User: The target is 2-amino-4-hydroxy-6-hydroxymethyldihydropteridine pyrophosphokinase from Sphingorhabdus.

Target sequence: MTHATTQLYIIALGSNQYLPKYGGPDKILMRAAEILECDEIDVLSFSKIITSRAIGPSKRNYANAAALICTPLPPQKLLRHLKNTENLFGRKSRKGADIGQKWRSRPLDLDIITWSGGCFVGDSPSLIIPHPMMTNRDFVLGPAAQIAGKWRDPHSGFSISQIFFQKNRSKPLDQFGKGL

Starting minibinder: MSESEDELEEKLERIEFVLDNLFLLLDSAKKKKEENGGKMSPKTAKAYQKVIKQYFEQLLEYLR

The predicted pose of the binder on its target:
């Protein structure tokens, strides 16, 4: 059978770097979304980019977004594609770096968050879907809820929007304008 | 028979999964159109249509 079935994924995008070619973290994510779209991958929806100031000595801005994509690629082939995309942004994997610090300064992070096939566990390369940290990260849940909030987590049965709302229901929204 | 009940339950679970994905896609497409003033590029529209049709065909297969 040569007929490939189209898959859906939520992809999380993150950056906290500046690249002379592209600009700050938000511009890196915009460029990554453009490159991600190709003959085999359609980006159906792309969230607003959430930016925040880094806390700590670096003071670098951080940017996060999510994308809903469709593709015939199964999980591990998609992971390979995402790794290749990350490398285009100067991951410094081994080429010009003969020191052991090159992989700590990655300009772009791409993660598979959810898959229309449900759960996936692979070990060559290692891949777990849904992403184990999905429910712990508001910077993943918020953007994902914006574009695909009805997506159900196969482990809990709750939608991404339900998970995100429950984590944030006790915040004092009425004290500070928009966050009232 | 319990084996026949297990086959039906498994089929119903697969149907529910397909319906959940269809609901997700329809909601996503609606939100996409609302953000763009009721417009969607032809390429994006074709991508949604292809995936929605694929899930609908899977649903029909399970109903045989």
């Amino acid at each position: 059978m040569t007929h490939a079935t189209t898959q859906l994924y939520i992809i999380a995008l993150g950056s906290n770097q500046y690249l002379p070619k592209y600009g700050g973290p938000d511009k890196i994510l915009m460029r990554a979304a453009e490159i991600l779209e190709c003959d085999e991958i359609d980006v159906l929806s792309f969230s607003k980019i959430i930016t925040s100031r880094a806390i700590g000595p670096s003071k670098r801005n951080y940017a996060n977004a999510a994308a809903l994509i469709c593709t015939p690629l199964p999980p591990q082939k998609l992971l390979r594609h995402l790794k290749n995309t990350e490398n285009l942004f100067g991951r410094k994997s081994r080429k010009g770096a003969d020191i052991g610090q090159k992989w700590r300064s990655r300009p772009l992070d791409l993660d598979i968050i959810t898959w229309s096939g449900g759960c996936f566990v692979g070990d060559s390369p290692s891949l777990i879907i849904p992403h184990p940290m999905m429910t712990n990260r508001d910077f993943v849940l918020g953007p994902a809820a914006q574009i695909a909030g009805k997506w159900r987590d196969p482990h809990s049965g709750f939608s991404i929007s339900q998970i995100f709302f429950q984590k944030n229901r006790s915040k004092p929204l009425d004290q500070f304008g928009k966050g009232l | 028979m319990s084996e026949s009940e297990d086959e039906l339950e498994e089929k119903l679970e697969r149907i529910e999964f397909v319906l959940d994905n269809l609901f997700l896609l329809l909601d996503s497409a609606k939100k996409k159109k609302e953000e763009n003033g009721g417009k969607m590029s032809p390429k994006t529209a074709k991508a949604y249509q292809k995936v929605i049709k694929q899930y609908f065909e899977q649903l029909l297969e399970y109903l045989r």

All structures and mutation effects here are inferred from computed predictions, not measured.

The first step changes the binder's L to Y at position 25, D to E at 27 and A to Y at 47. What happens?

Expert: Originally, L25 touches target L8, D27 forms a salt bridge with target K150, and A47 rests on target D42. The modelled interface deteriorates sharply, and the binder cannot be placed reliably. The tyrosines may be too bulky, though no mutation is isolated. The starting design remains the baseline.

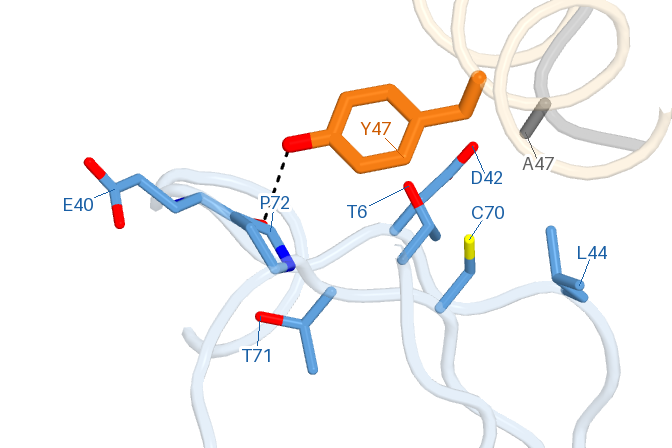
A to Y at position 47 near target D42 and L44, with the old side chain gray, the new one orange and target residues blue. Dashes in these pictures mark polar contacts in a single prediction; a bond that most other predictions lack is treated as absent in the text.

User: What about Y to L at position 48, K to R at 50 and Q to R at 54?

Expert: Y48 lies against target L44, K50 grazes target T6 and D42, and Q54 touches target T5 and hydrogen-bonds to T6. This is predicted to be very damaging, so the baseline stays. No dependable arrangement emerges, perhaps because the aromatic ring or the glutamine's hydrogen bonds are lost.

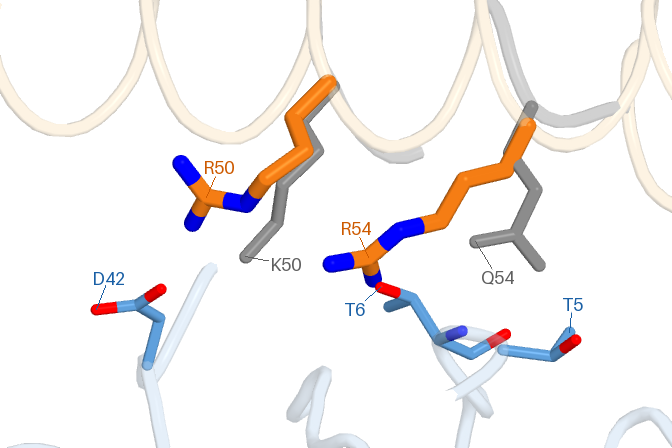
Q to R at position 54 and K to R at 50, overlaid on the earlier pose beside target T5, T6 and D42.

User: And L to H at position 24, A to E at 47 and V to F at 51?

Expert: L24 contacts target A148, K150 and W151, A47 meets target D42, and V51 sits against target T6, L8 and C70. The variant comes out far behind in the prediction and is dropped. Its placement is uncertain, but repulsion between glutamate and target D42, or crowding by phenylalanine, could contribute.

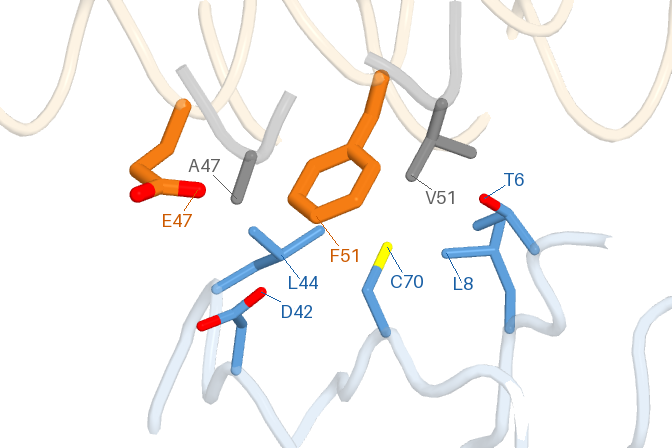
V to F at position 51 and A to E at 47, near target L8, D42 and C70.

User: What does K to R at position 43 do?

Expert: K43 forms a salt bridge with target E37. The modelled interface improves, making this the baseline. R43 pairs with both E37 and D42 of the target and hydrogen-bonds to its backbone at C38 and I41. Arginine's broad guanidinium group probably reaches more partners than lysine's single amine. Elsewhere, binder T44 meets target L44, while binder D20 loses its salt bridge to target R152.

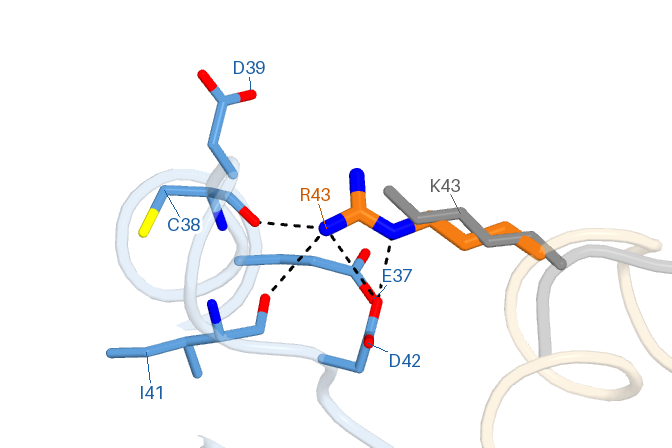
K to R at position 43, beside target E37, C38, I41 and D42.

User: How about D to Y at position 27 and K to Y at 50?

Expert: D27 leans on target K150, and K50 only brushes target T6. The predicted effect is negative, so neither is kept. Y27 still touches target K150, while Y50 makes little contact. Removing an acid beside that lysine may be unfavorable, but the contacts give no clear explanation.

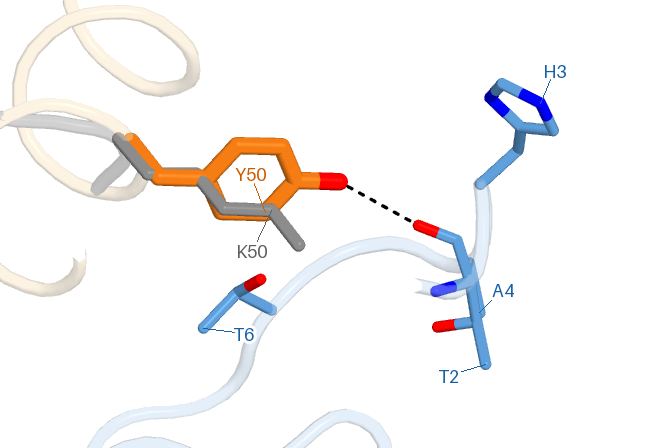
K to Y at position 50, near target A4 and T6.

User: Next is N to L at position 21 with L to T at 25.

Expert: N21 scarcely reaches target S116, and L25 rests on target L8. The pair is predicted to be advantageous and joins the baseline. L21 settles against target S116, while T25 largely withdraws from L8. Binder D20 and D27 regain salt bridges to target R152 and K150, though binder T44 and V51 lose some packing. Leucine's nonpolar surface may outweigh those losses, but either mutation could be responsible.

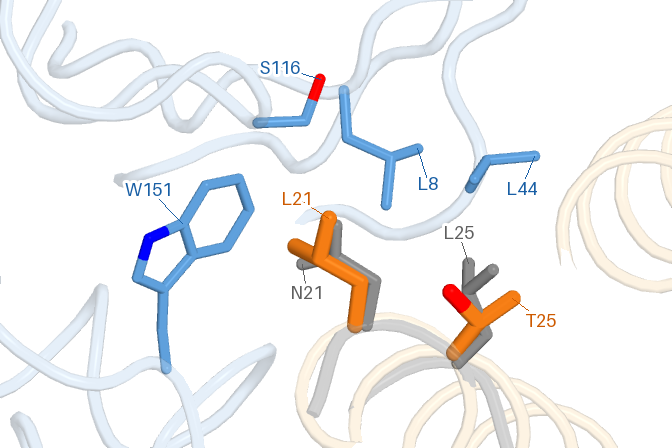
N to L at position 21 and L to T at 25, near target L8, S116 and W151.

User: Does E to D at position 61 matter?

Expert: E61 has no lasting contact with the target. The prediction is essentially unchanged, and the baseline stands. D61 finds no partner either, which probably explains why shortening it matters little.

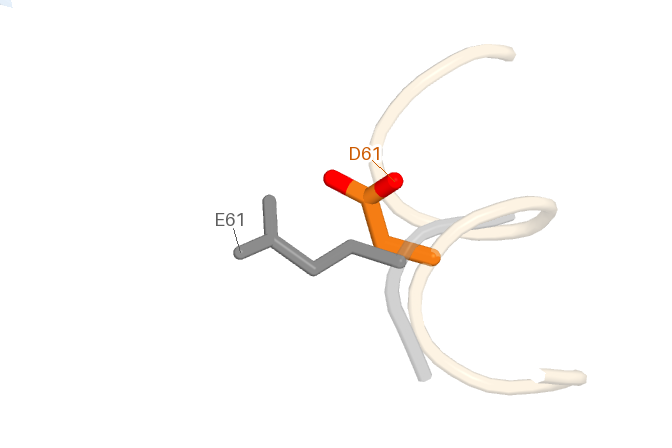
E to D at position 61, with no target residue close enough to draw.

User: What if that mutation comes with P to K at position 42 and Y to F at 55?

Expert: P42 and E61 do not engage the target, whereas Y55 touches its L8. The combination is predicted to be tolerated, without gain, and is not retained. K42 and D61 stay unengaged, and F55 contacts target L8 and S116, suggesting the tyrosine hydroxyl is dispensable.

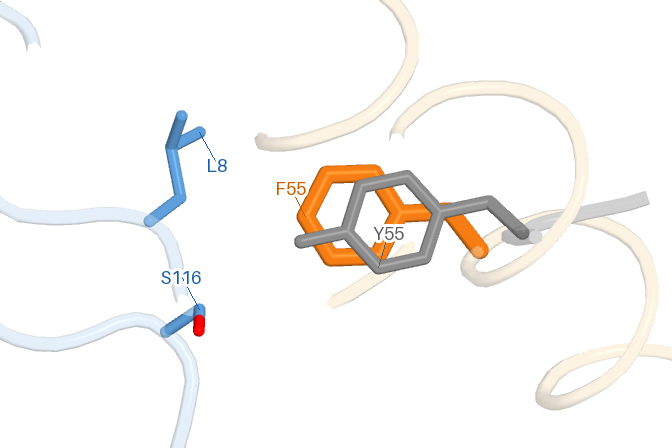
Y to F at position 55, beside target L8 and S116.

User: What follows from D to N at position 20, L to V at 24 and K to Q at 31?

Expert: D20 pairs with target R152, L24 covers target A148, K150 and W151, and K31 skims target A145 and Q146. This step comes out ahead in the prediction and becomes the baseline. N20 hydrogen-bonds to the target backbone at K150 and R152, Q31 does so at Q146, and V24 keeps leucine's partners. Amides both donate and accept hydrogen bonds, which may suit this accessible backbone, although the contributions cannot be separated.

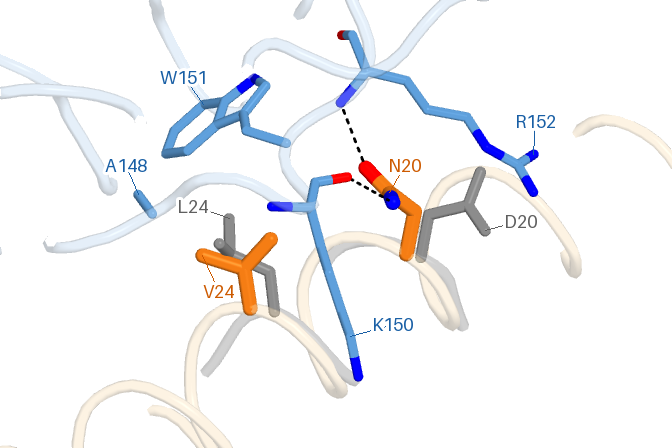
L to V at position 24 and D to N at 20, beside target A148, K150, W151 and R152.

User: And Y to F at position 48, V to M at 51 and Y to F at 55?

Expert: Y48 touches target L44 and hydrogen-bonds to its backbone, V51 contacts target L8 and C70, and Y55 now only grazes target L8 and S116. The predicted effect is neutral, leaving the baseline in place. F48 keeps the packing without the hydrogen bond, M51 meets target T6 and C70, and F55 meets target L8. Nonpolar contact seems sufficient here.

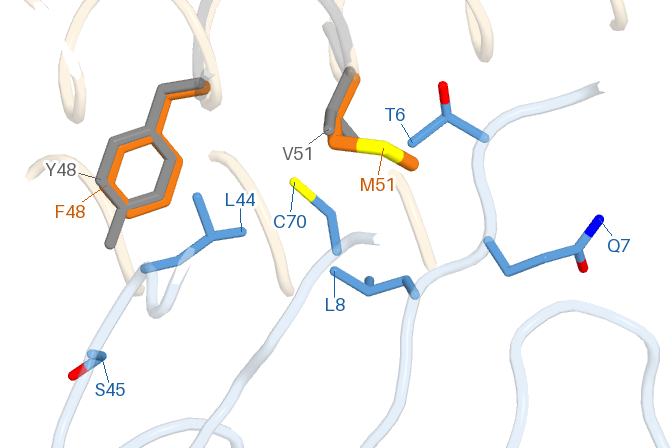
V to M at position 51 and Y to F at 48, near target T6, L8, L44 and C70.

User: How do R to M at position 43, A to Y at 47 and V to H at 51 fare?

Expert: R43 bonds with target E37, C38, I41 and D42, A47 adjoins target D42, and V51 meets target L8 and C70. The predicted effect is strongly negative, and all are discarded. M43 has no stable partner, Y47 still touches target D42, and H51 contacts target C70 and hydrogen-bonds to T6. Losing arginine's network is a plausible cause, though the other mutations may add to it.

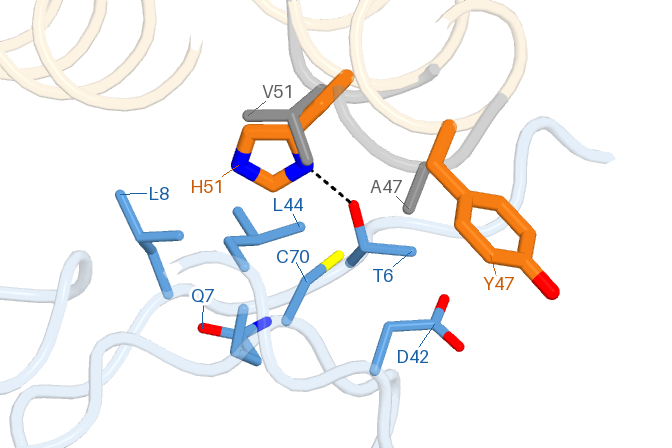
V to H at position 51 and A to Y at 47, near target T6, D42 and C70.

User: What about K to L at position 33 and Q to L at 58?

Expert: Neither original residue consistently touches the target. The modelled interface holds level, so the baseline is unchanged. The leucines also go unpartnered, so their hydrophobic surface presumably adds nothing.

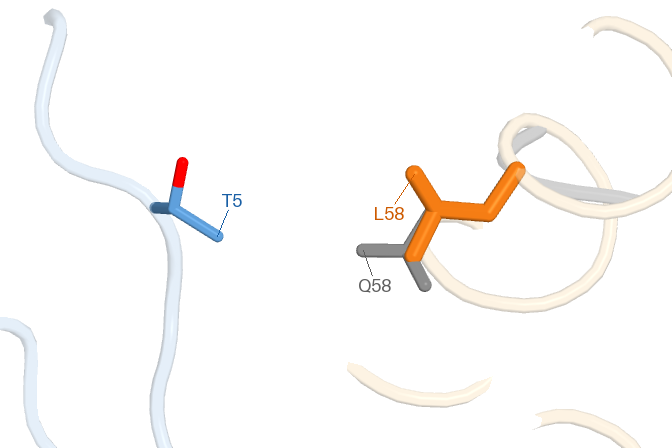
Q to L at position 58, with target T5.

User: And F to E at position 23 with R to Q at 64?

Expert: Both start without a regular target partner. The variant ties with the baseline in the prediction and is set aside. Q64 remains free, while E23 gains a salt bridge to target K150, perhaps redundant because binder D27 already lies against that lysine.

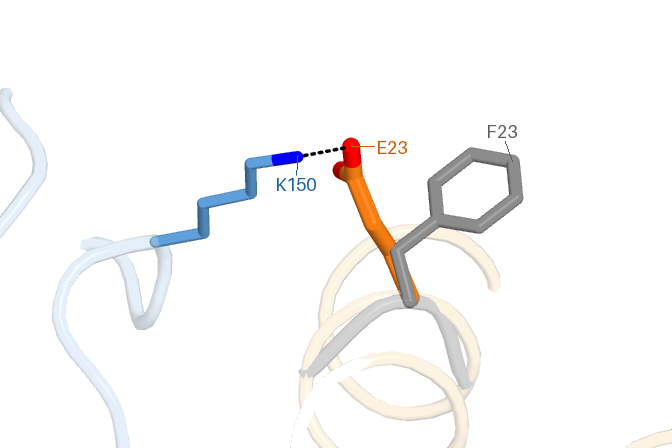
F to E at position 23, beside target K150.

User: What happens with R to K at position 43, Y to F at 48 and V to N at 51?

Expert: R43 links the target's E37, D42 and nearby backbone, Y48 bonds to target L44, and V51 touches target L8 and C70. The modelled interface deteriorates, so the baseline stays. K43 keeps the salt bridges, but the backbone hydrogen bonds from positions 43 and 48 vanish, and N51 touches only target C70. Since F48 is tolerated in another combination, lysine and the polar asparagine are likelier causes.

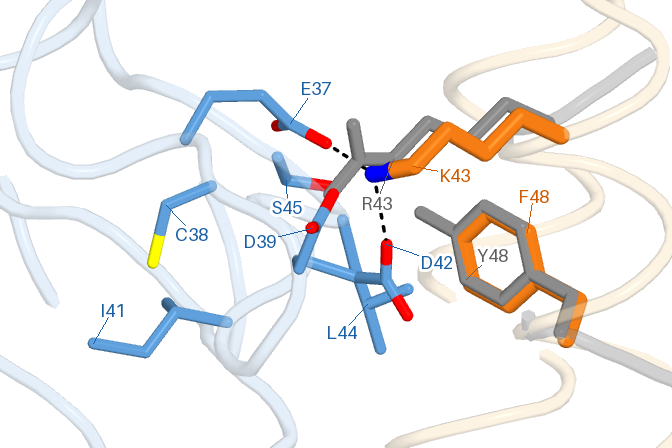
R to K at position 43 and Y to F at 48, near target E37, D42 and L44.

User: What does V to M at position 51 do alone?

Expert: V51 rests on target L8 and C70. The mutation is predicted to be tolerated but brings no advantage and is not adopted. M51 keeps both partners and adds target T6, to which binder K50 now hydrogen-bonds. The site apparently accommodates a longer, flexible side chain without rewarding it.

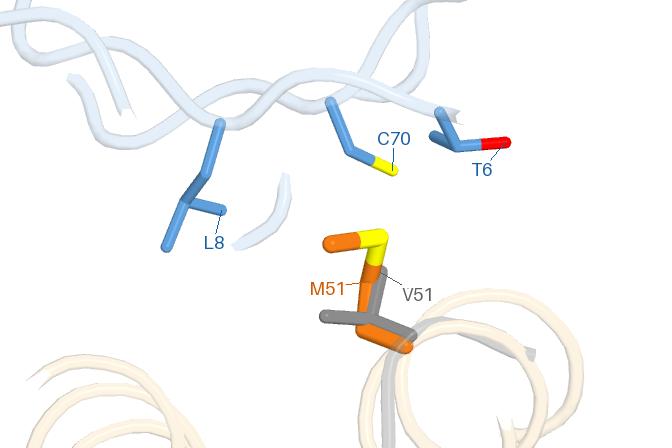
V to M at position 51, beside target T6, L8 and C70.

User: Which design is best overall, and what does this target want?

Expert: The best design carries N20, L21, V24, T25, Q31 and R43, and comes out far ahead of the start, with a confidently predicted interface.

Final sequence: MSESEDELEEKLERIEFVLNLLFVTLDSAKQKKEENGGKMSPRTAKAYQKVIKQYFEQLLEYLR

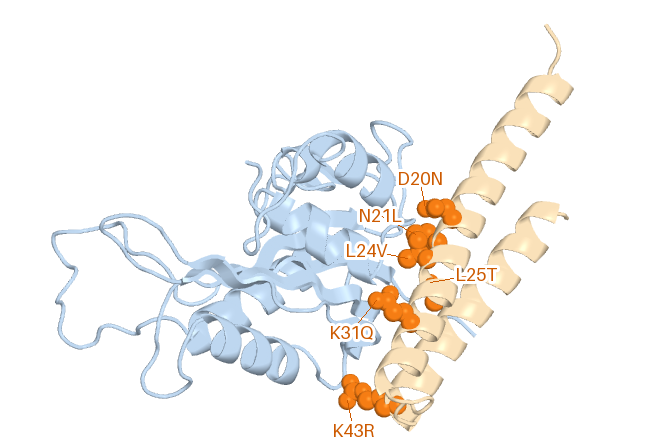
The final complex, with the target pale blue, the binder pale orange and side chains that differ from the start as orange spheres.

On the binder's first helix, the predictions favor nonpolar F17, L21 and V24 against the target's S116 to G118 and its A148, K150 and W151. Around them, amides at 20 and 31 reach the target backbone, and an acid at 27 pairs with target K150.

On the second helix, they favor arginine at 43, the only gain traced to a single mutation, joining the target's acids and backbone. They also support a small residue at 47, an aromatic ring at 48, valine or methionine at 51, and glutamine at 54 beside target T6.

Judging from combined mutations, the things to avoid are replacing R43, putting bulk or negative charge at 47, and putting rings or polar groups at 51. Mutations away from the interface bring no predicted benefit.